# Sequence variants of a minibinder against a DUF1922 protein

The starting design was a 65-residue, three-helix minibinder set against a DUF1922 domain-containing protein from Thermoprotei. All structures were predicted, and every binding outcome was inferred from them rather than measured.

Target sequence: MVSYKIVRCPFCRGILAVKVGQKTKTCTYCGKRIKVSSLKALALAKDSKEAGLMVRFLKAKEAGLAHELYRSEKLKDRAQRI

Starting design: SSDSEVSAEEAFRINSNFIDMMAEELPSITPDDVRWGKRVLREAAKSGEAEKVVDANLKVFKALS

Modelled complex:
């Protein structure tokens, strides 16, 4: 049986694991109560350990994307300072 | 469809997309690696059991990350 799904909080966009079949969860980041049954699953895991690995990976991906956007803006600033 | 149970086909779809996300993040993952990972998931999905697809995805995740 698949035990966990990885979802994104619709209020703060934080990435969290919820149990399959769970209807609501309080977001550990923003504290709002989420109706998780309708949220799109980003990944599926069999237990909390594997869910944690996938959450950590997806958080790193988000940080990498933010880093790339920051780097792009920094390069634009340099070009404008001729 | 059902919130309390995930089909093997849904598990395949969700975790195939997770492999694509890995390839976007990890430049060491080649197109052949992605094809291999999705093949492993597809073979597991033939059982009709979502848990086998999830088990297969964990193996792929560990191998590629």
């Amino acid at each position: 049986m698949v035990s966990y799904k990885i979802v994104r909080c619709p209020f703060c966009r934080g990435i969290l694991a919820v149990k399959v079949g769970q209807k609501t969860k309080t977001c550990t980041y923003c504290g709002k109560r989420i109706k998780v049954s309708s949220l799109k699953a980003l990944a599926l895991a069999k237990d909390s350990k594997e869910a944690g690995l996938m959450v950590r990976f997806l958080k790193a991906k988000e940080a990498g994307l933010a880093h790339e956007l920051y780097r792009s803006e920094k390069l634009k600033d340099r070009a404008q300072r001729i | 469809s059902s919130d309390s149970e995930v089909s093997a086909e849904e598990a395949f779809r969700i975790n195939s997309n997770f492999i694509d996300m890995m390839a976007e993040e990890l430049p060491s993952i080649t197109p052949d690696d992605v094809r291999w990972g999705k093949r492993v998931l597809r073979e597991a999905a033939k059982s009709g059991e979502a848990e086998k697809v999830v088990d297969a995805n964990l193996k792929v995740f560990k191998a590629l990350s």

Binder helix 1 laid I14, F18, M21 and M22 across a largely nonpolar target surface, formed by a strand (L42 to L44) and a helix (M54, F57, L58). Binder E24 formed a salt bridge with target K61, and binder L26 rested on target F57. Helix 3 ran from the target's N-terminus past its K46 and E50 to F57.

Each step mutated the parent sequence, meaning the best design up to that point, and was compared with it. Residues belong to the binder unless assigned to the target.

## The C-terminus and the helix faces

Carrying S65T, the binder was predicted to bind better than the starting design, and it became the parent sequence. The terminal serine had no stable partner, whereas threonine lay against target Y70 and formed a backbone hydrogen bond with target K74. Its extra methyl group may have helped seat the tail. L26 also reached target A66, although N15 lost its hydrogen bond to the target L44 backbone.

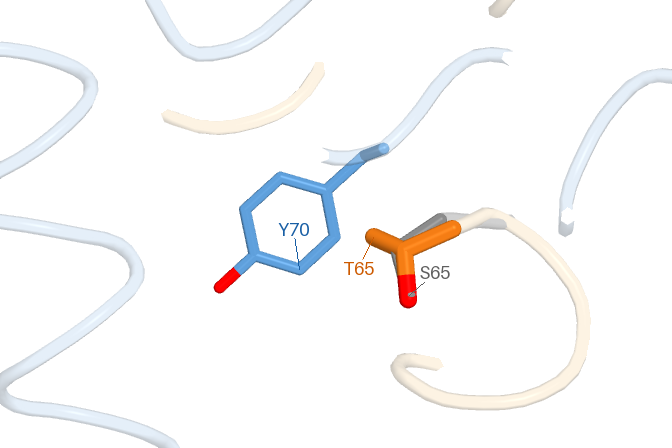
S65T beside target Y70, with the old binder laid onto the new pose (old side chain gray, new orange, target residues blue). Dashes in these pictures mark polar contacts in a single prediction; the text counts only contacts that most of the models share.

Once A11L+L58K was in the sequence, predicted affinity was far lower, and the pair was dropped. A11 had grazed target L44, and binder L58 had lain against target E50. The variant could not be placed reliably, so neither added bulk on helix 1 nor new charge on helix 3 could be singled out.

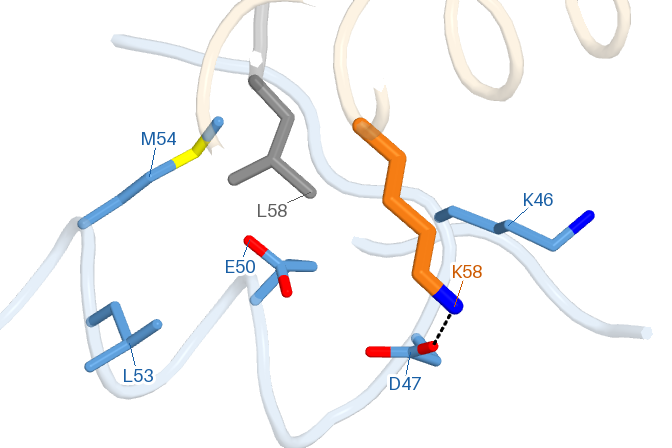
Binder L58K near target K46, E50, L53 and M54.

Adding D33E made no appreciable difference to modelled binding, and it was not kept. The helix 2 aspartate had only brushed target K74, while the longer glutamate formed a salt bridge with target R71. Such a pairing may gain little when it competes with water.

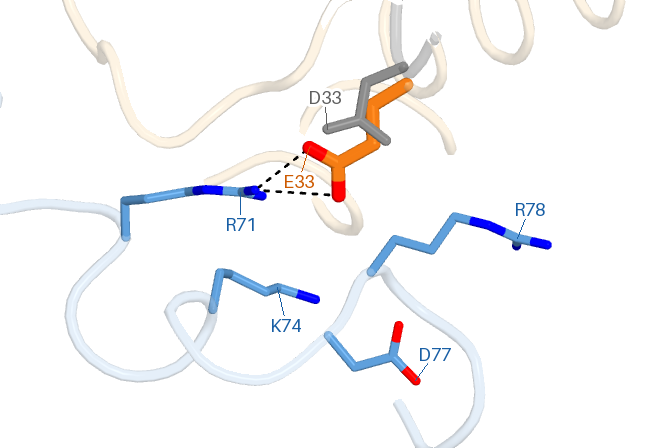
D33E with target R71, K74, D77 and R78.

A50L+E51K appeared detrimental to predicted binding and was discarded. On helix 3, E51 had lain against target M1 and hydrogen-bonded to its backbone, whereas lysine scarcely reached it. Position 50 merely traded a marginal contact with target V2 for one with target S3. Either the bulkier leucine or the charge reversal could have been responsible.

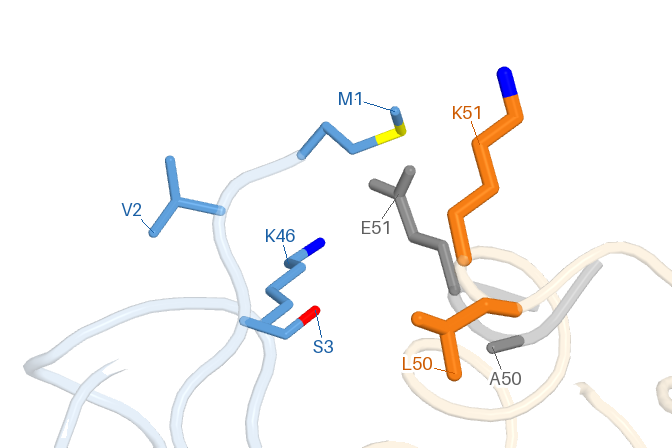
A50L+E51K beside target M1, V2, S3 and K46.

With L26N+V54A+T65S, the binder was predicted to bind far worse than the parent sequence, which was retained. L26 had contacted target F57 and A66, V54 target V2, L44 and A45, and T65 target Y70. Each mutation removed nonpolar surface, but no reliable binding arrangement emerged, and their effects could not be separated.

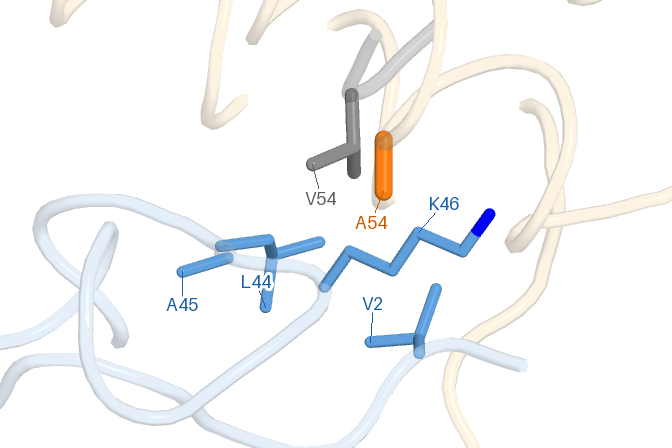
V54A with target V2, L44, A45 and K46.

## Target K61 and the interface edges

With E24A+E25A in place, computed affinity was higher, and both mutations were carried forward. At the end of helix 1, position 24 gave up its salt bridge with target K61, while A25 still lay against that lysine. N15 regained its hydrogen bond to target L44, and T65 reached target F57. Shorter side chains may have let the binder settle differently, although neither mutation was tested alone.

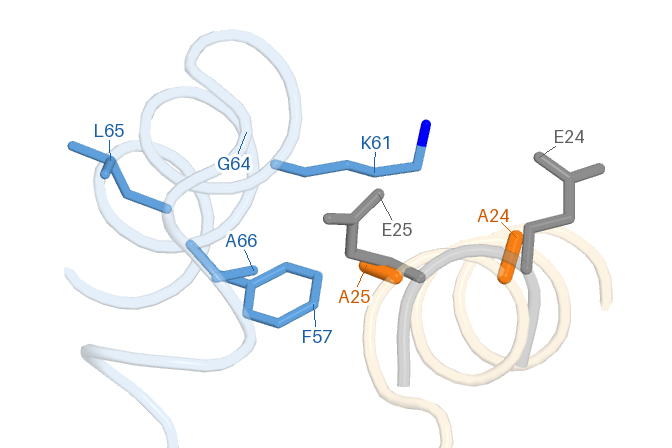
E24A+E25A near target F57, K61 and A66.

Introducing E51S left predicted binding essentially the same, and E51 was kept. Serine still touched target M1 but made no hydrogen bond to its backbone, suggesting that this bond was dispensable.

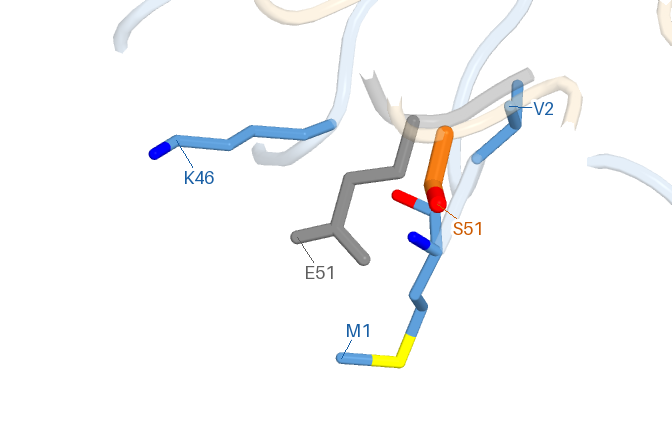
E51S beside target M1, V2 and K46.

The reversion T65S was predicted to harm binding, so threonine stayed. Serine lost the contacts with target F57 and Y70, and L26 parted from target A66. This mirrored the first step and supported a role for the threonine methyl group against these aromatic rings.

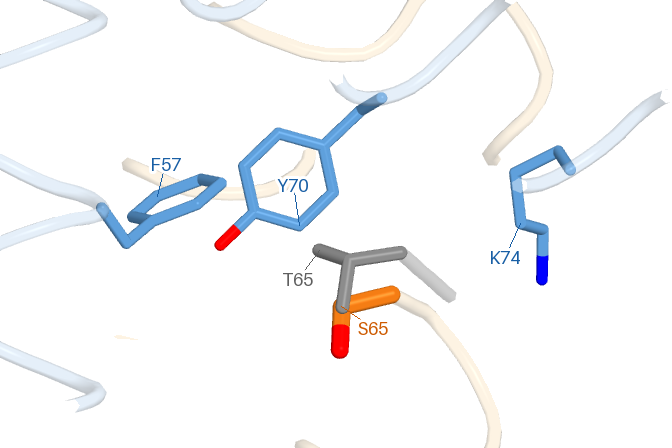
T65S with target F57, Y70 and K74.

## The target strand and its neighboring helix

Carrying I14K+F18N, the binder was expected to bind far worse than the parent sequence, and the pair was rejected. I14 had covered target A41, A43 and L44, while F18 had spanned target A43, M54, F57 and L58. No dependable placement was found for the variant, probably because charged and polar groups suit this hydrophobic patch poorly.

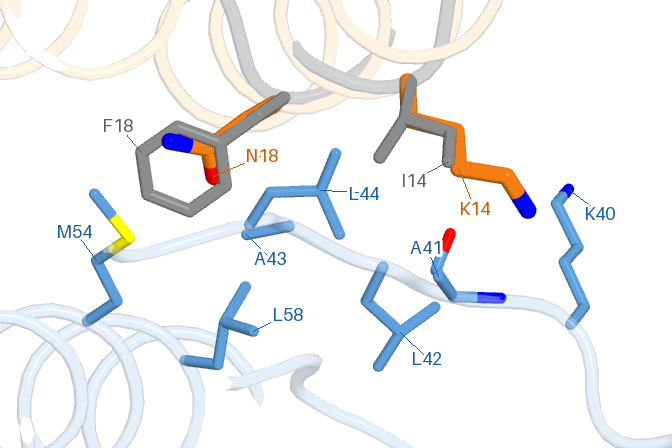
I14K+F18N laid onto the earlier design's pose, near target A41, A43, L44, M54 and L58.

Once A24E+A50P+V54A was introduced, predicted affinity rose, and this variant became the parent sequence. E24 restored the salt bridge with target K61. P50 settled against target V2, which alanine had only skimmed, while A54 kept just target A45 among the valine's partners. V6 also gained contact with target L44, and D55 with target K46. Proline may have taken over packing that valine relinquished, but no single mutation could be credited.

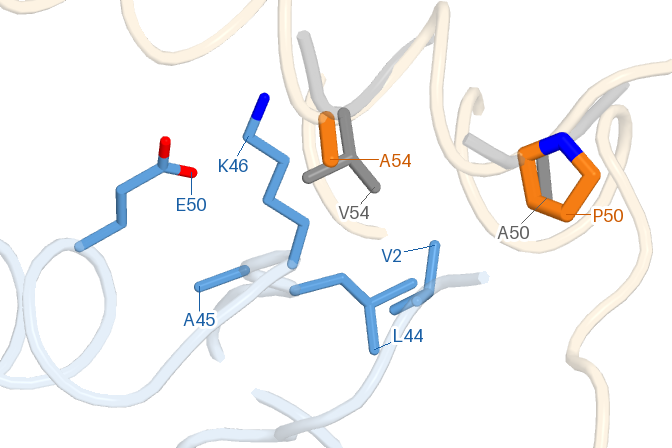
A50P+V54A near target V2, L44, A45 and K46.

Adding A25Q made modelled binding much weaker, and alanine was retained. Glutamine still lay against target K61, but E24 lost its salt bridge to that lysine and L26 lost target A66. Together with the earlier gain when E25 was among the residues shortened, this suggested that position 25 suited a small side chain.

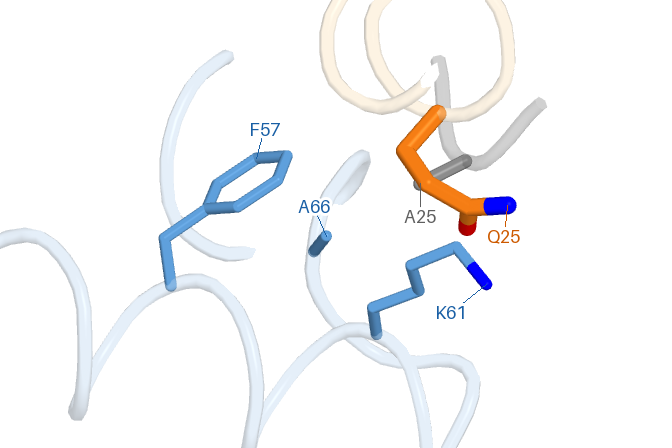
A25Q beside target F57, K61 and A66.

V6L+M21Q appeared inconsequential for predicted binding and was not adopted. L6 kept target L44 but lost target V20. Q21 gave up methionine's contacts with target L42 and L58, while staying against target K61 and hydrogen-bonding to it. That bond and a new salt bridge from D3 to target K5 may have offset the lost packing.

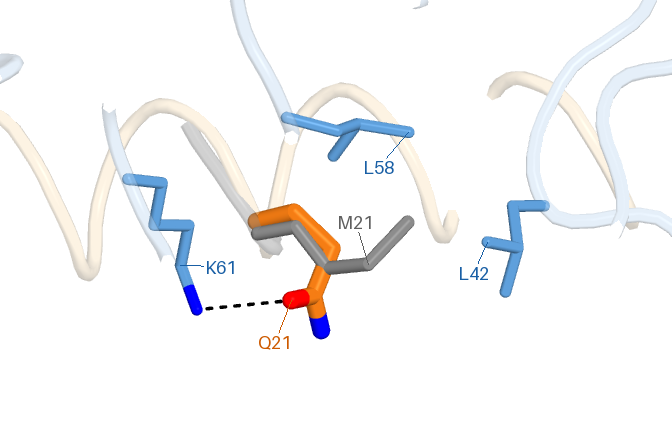
M21Q with target L42, L58 and K61.

With N15Y, the binder was predicted to bind worse than the parent sequence, so asparagine stayed. Tyrosine also hydrogen-bonded to the backbone of target L44 and added packing there, but P50 and A54 separated from target V2 and A45. The large ring may have held helix 3 away from the target.

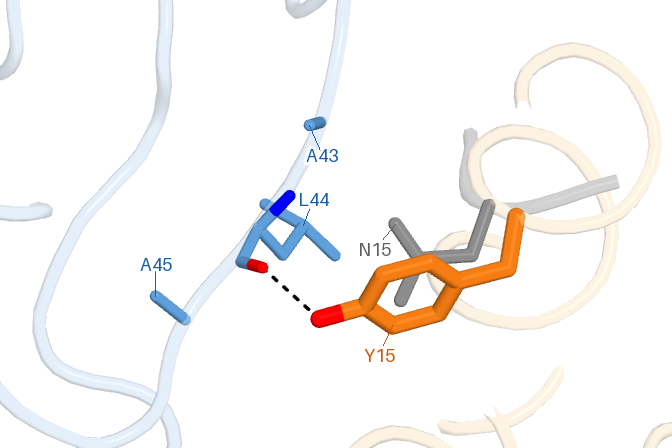
N15Y beside target A43, L44 and A45.

## The loop after helix 1 and the periphery

Once T30E was in the sequence, computed affinity was about the same, and the mutation was set aside. Neither side chain at this loop position made lasting contact with the target.

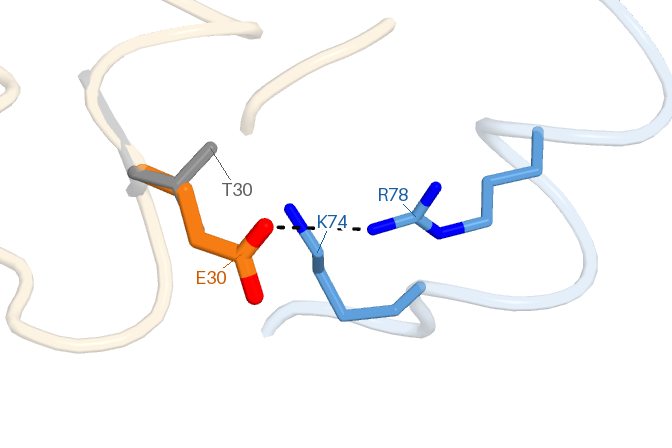
T30E with target K74 and R78.

Adding M22L+L26F made predicted binding far weaker, and the parent sequence stood. Position 22 still met target F57, position 26 still met target F57, A66 and Y70, and A25 gained contact with target F57. The contacts therefore did not explain the loss, although a poorer fit of side-chain shapes was possible.

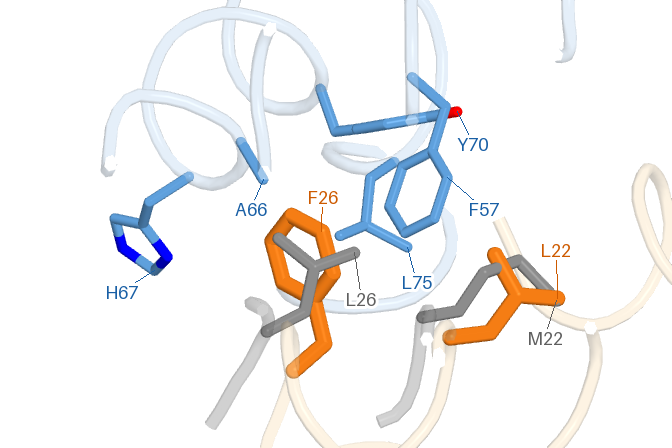
M22L+L26F near target F57, A66, H67 and Y70.

L26E appeared strongly detrimental to modelled binding and was rejected. Glutamate left the leucine's site on target F57, A66 and Y70 and formed a salt bridge with target K61. E24 lost its own bridge to that lysine, and M21 lost target L58 and K61. The new charge seemed both to vacate a hydrophobic site and to compete with a neighbor.

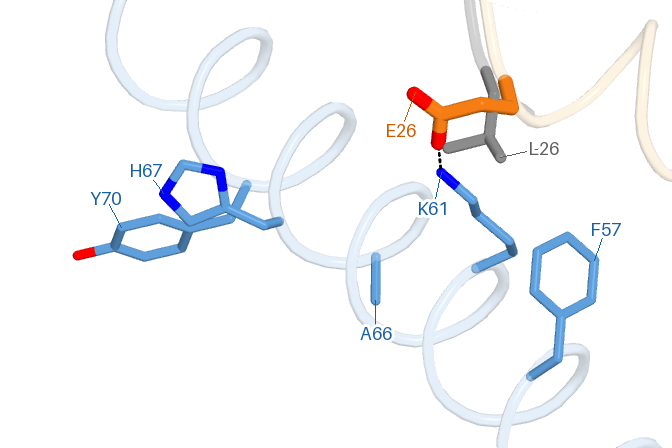
L26E with target F57, K61, A66 and Y70.

Carrying K59G, the binder was predicted to bind much like the parent sequence, which was kept. This helix 3 position had no persistent target contact as either lysine or glycine.

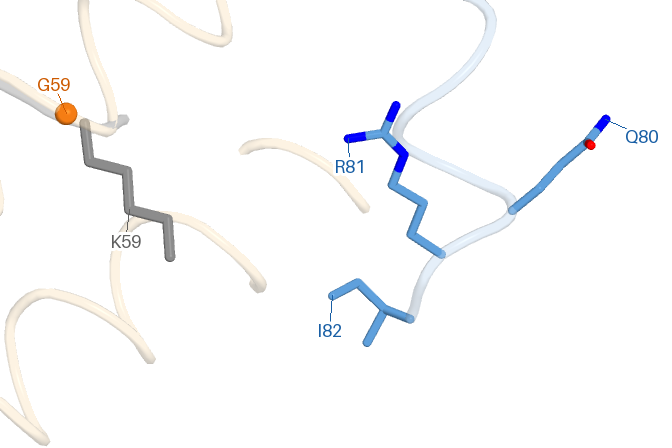
K59G with target Q80, R81 and I82.

## The interface as a whole

The best design in the series differed from the start by E25A+A50P+V54A+S65T. It was predicted to bind far better than the starting design, with a confidently modelled interface.

Final design: SSDSEVSAEEAFRINSNFIDMMAEALPSITPDDVRWGKRVLREAAKSGEPEKVADANLKVFKALT

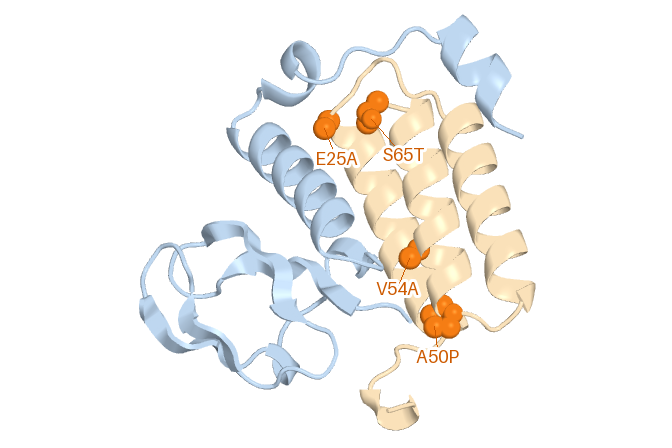
The final complex, with the target pale blue, the binder pale orange and side chains that differ from the start as orange spheres.

The predictions favored a hydrophobic center, with I14 and F18 on the target's strand and adjacent helix, M22 on target F57, and leucine at position 26 against target F57, A66 and Y70. Of these positions, only 26 was mutated alone. Around the center, they favored compact residues: asparagine at 15 for the target L44 backbone, alanine at 25 beside the salt bridge from E24 to target K61, and threonine at 65 against the target's aromatic rings. On helix 3, P50 and A54 were favored in combination with E24, while binder L58 and F61 remained against target E50 and F57.

The predictions disfavored larger side chains at 15 and 25, negative charge at 26 and serine at 65. They also disfavored I14K+F18N, A11L+L58K, A50L+E51K and even the nonpolar exchange M22L+L26F. An added peripheral salt bridge brought no evident gain, so well-fitted nonpolar packing appeared to matter more to predicted binding than extra charge pairs.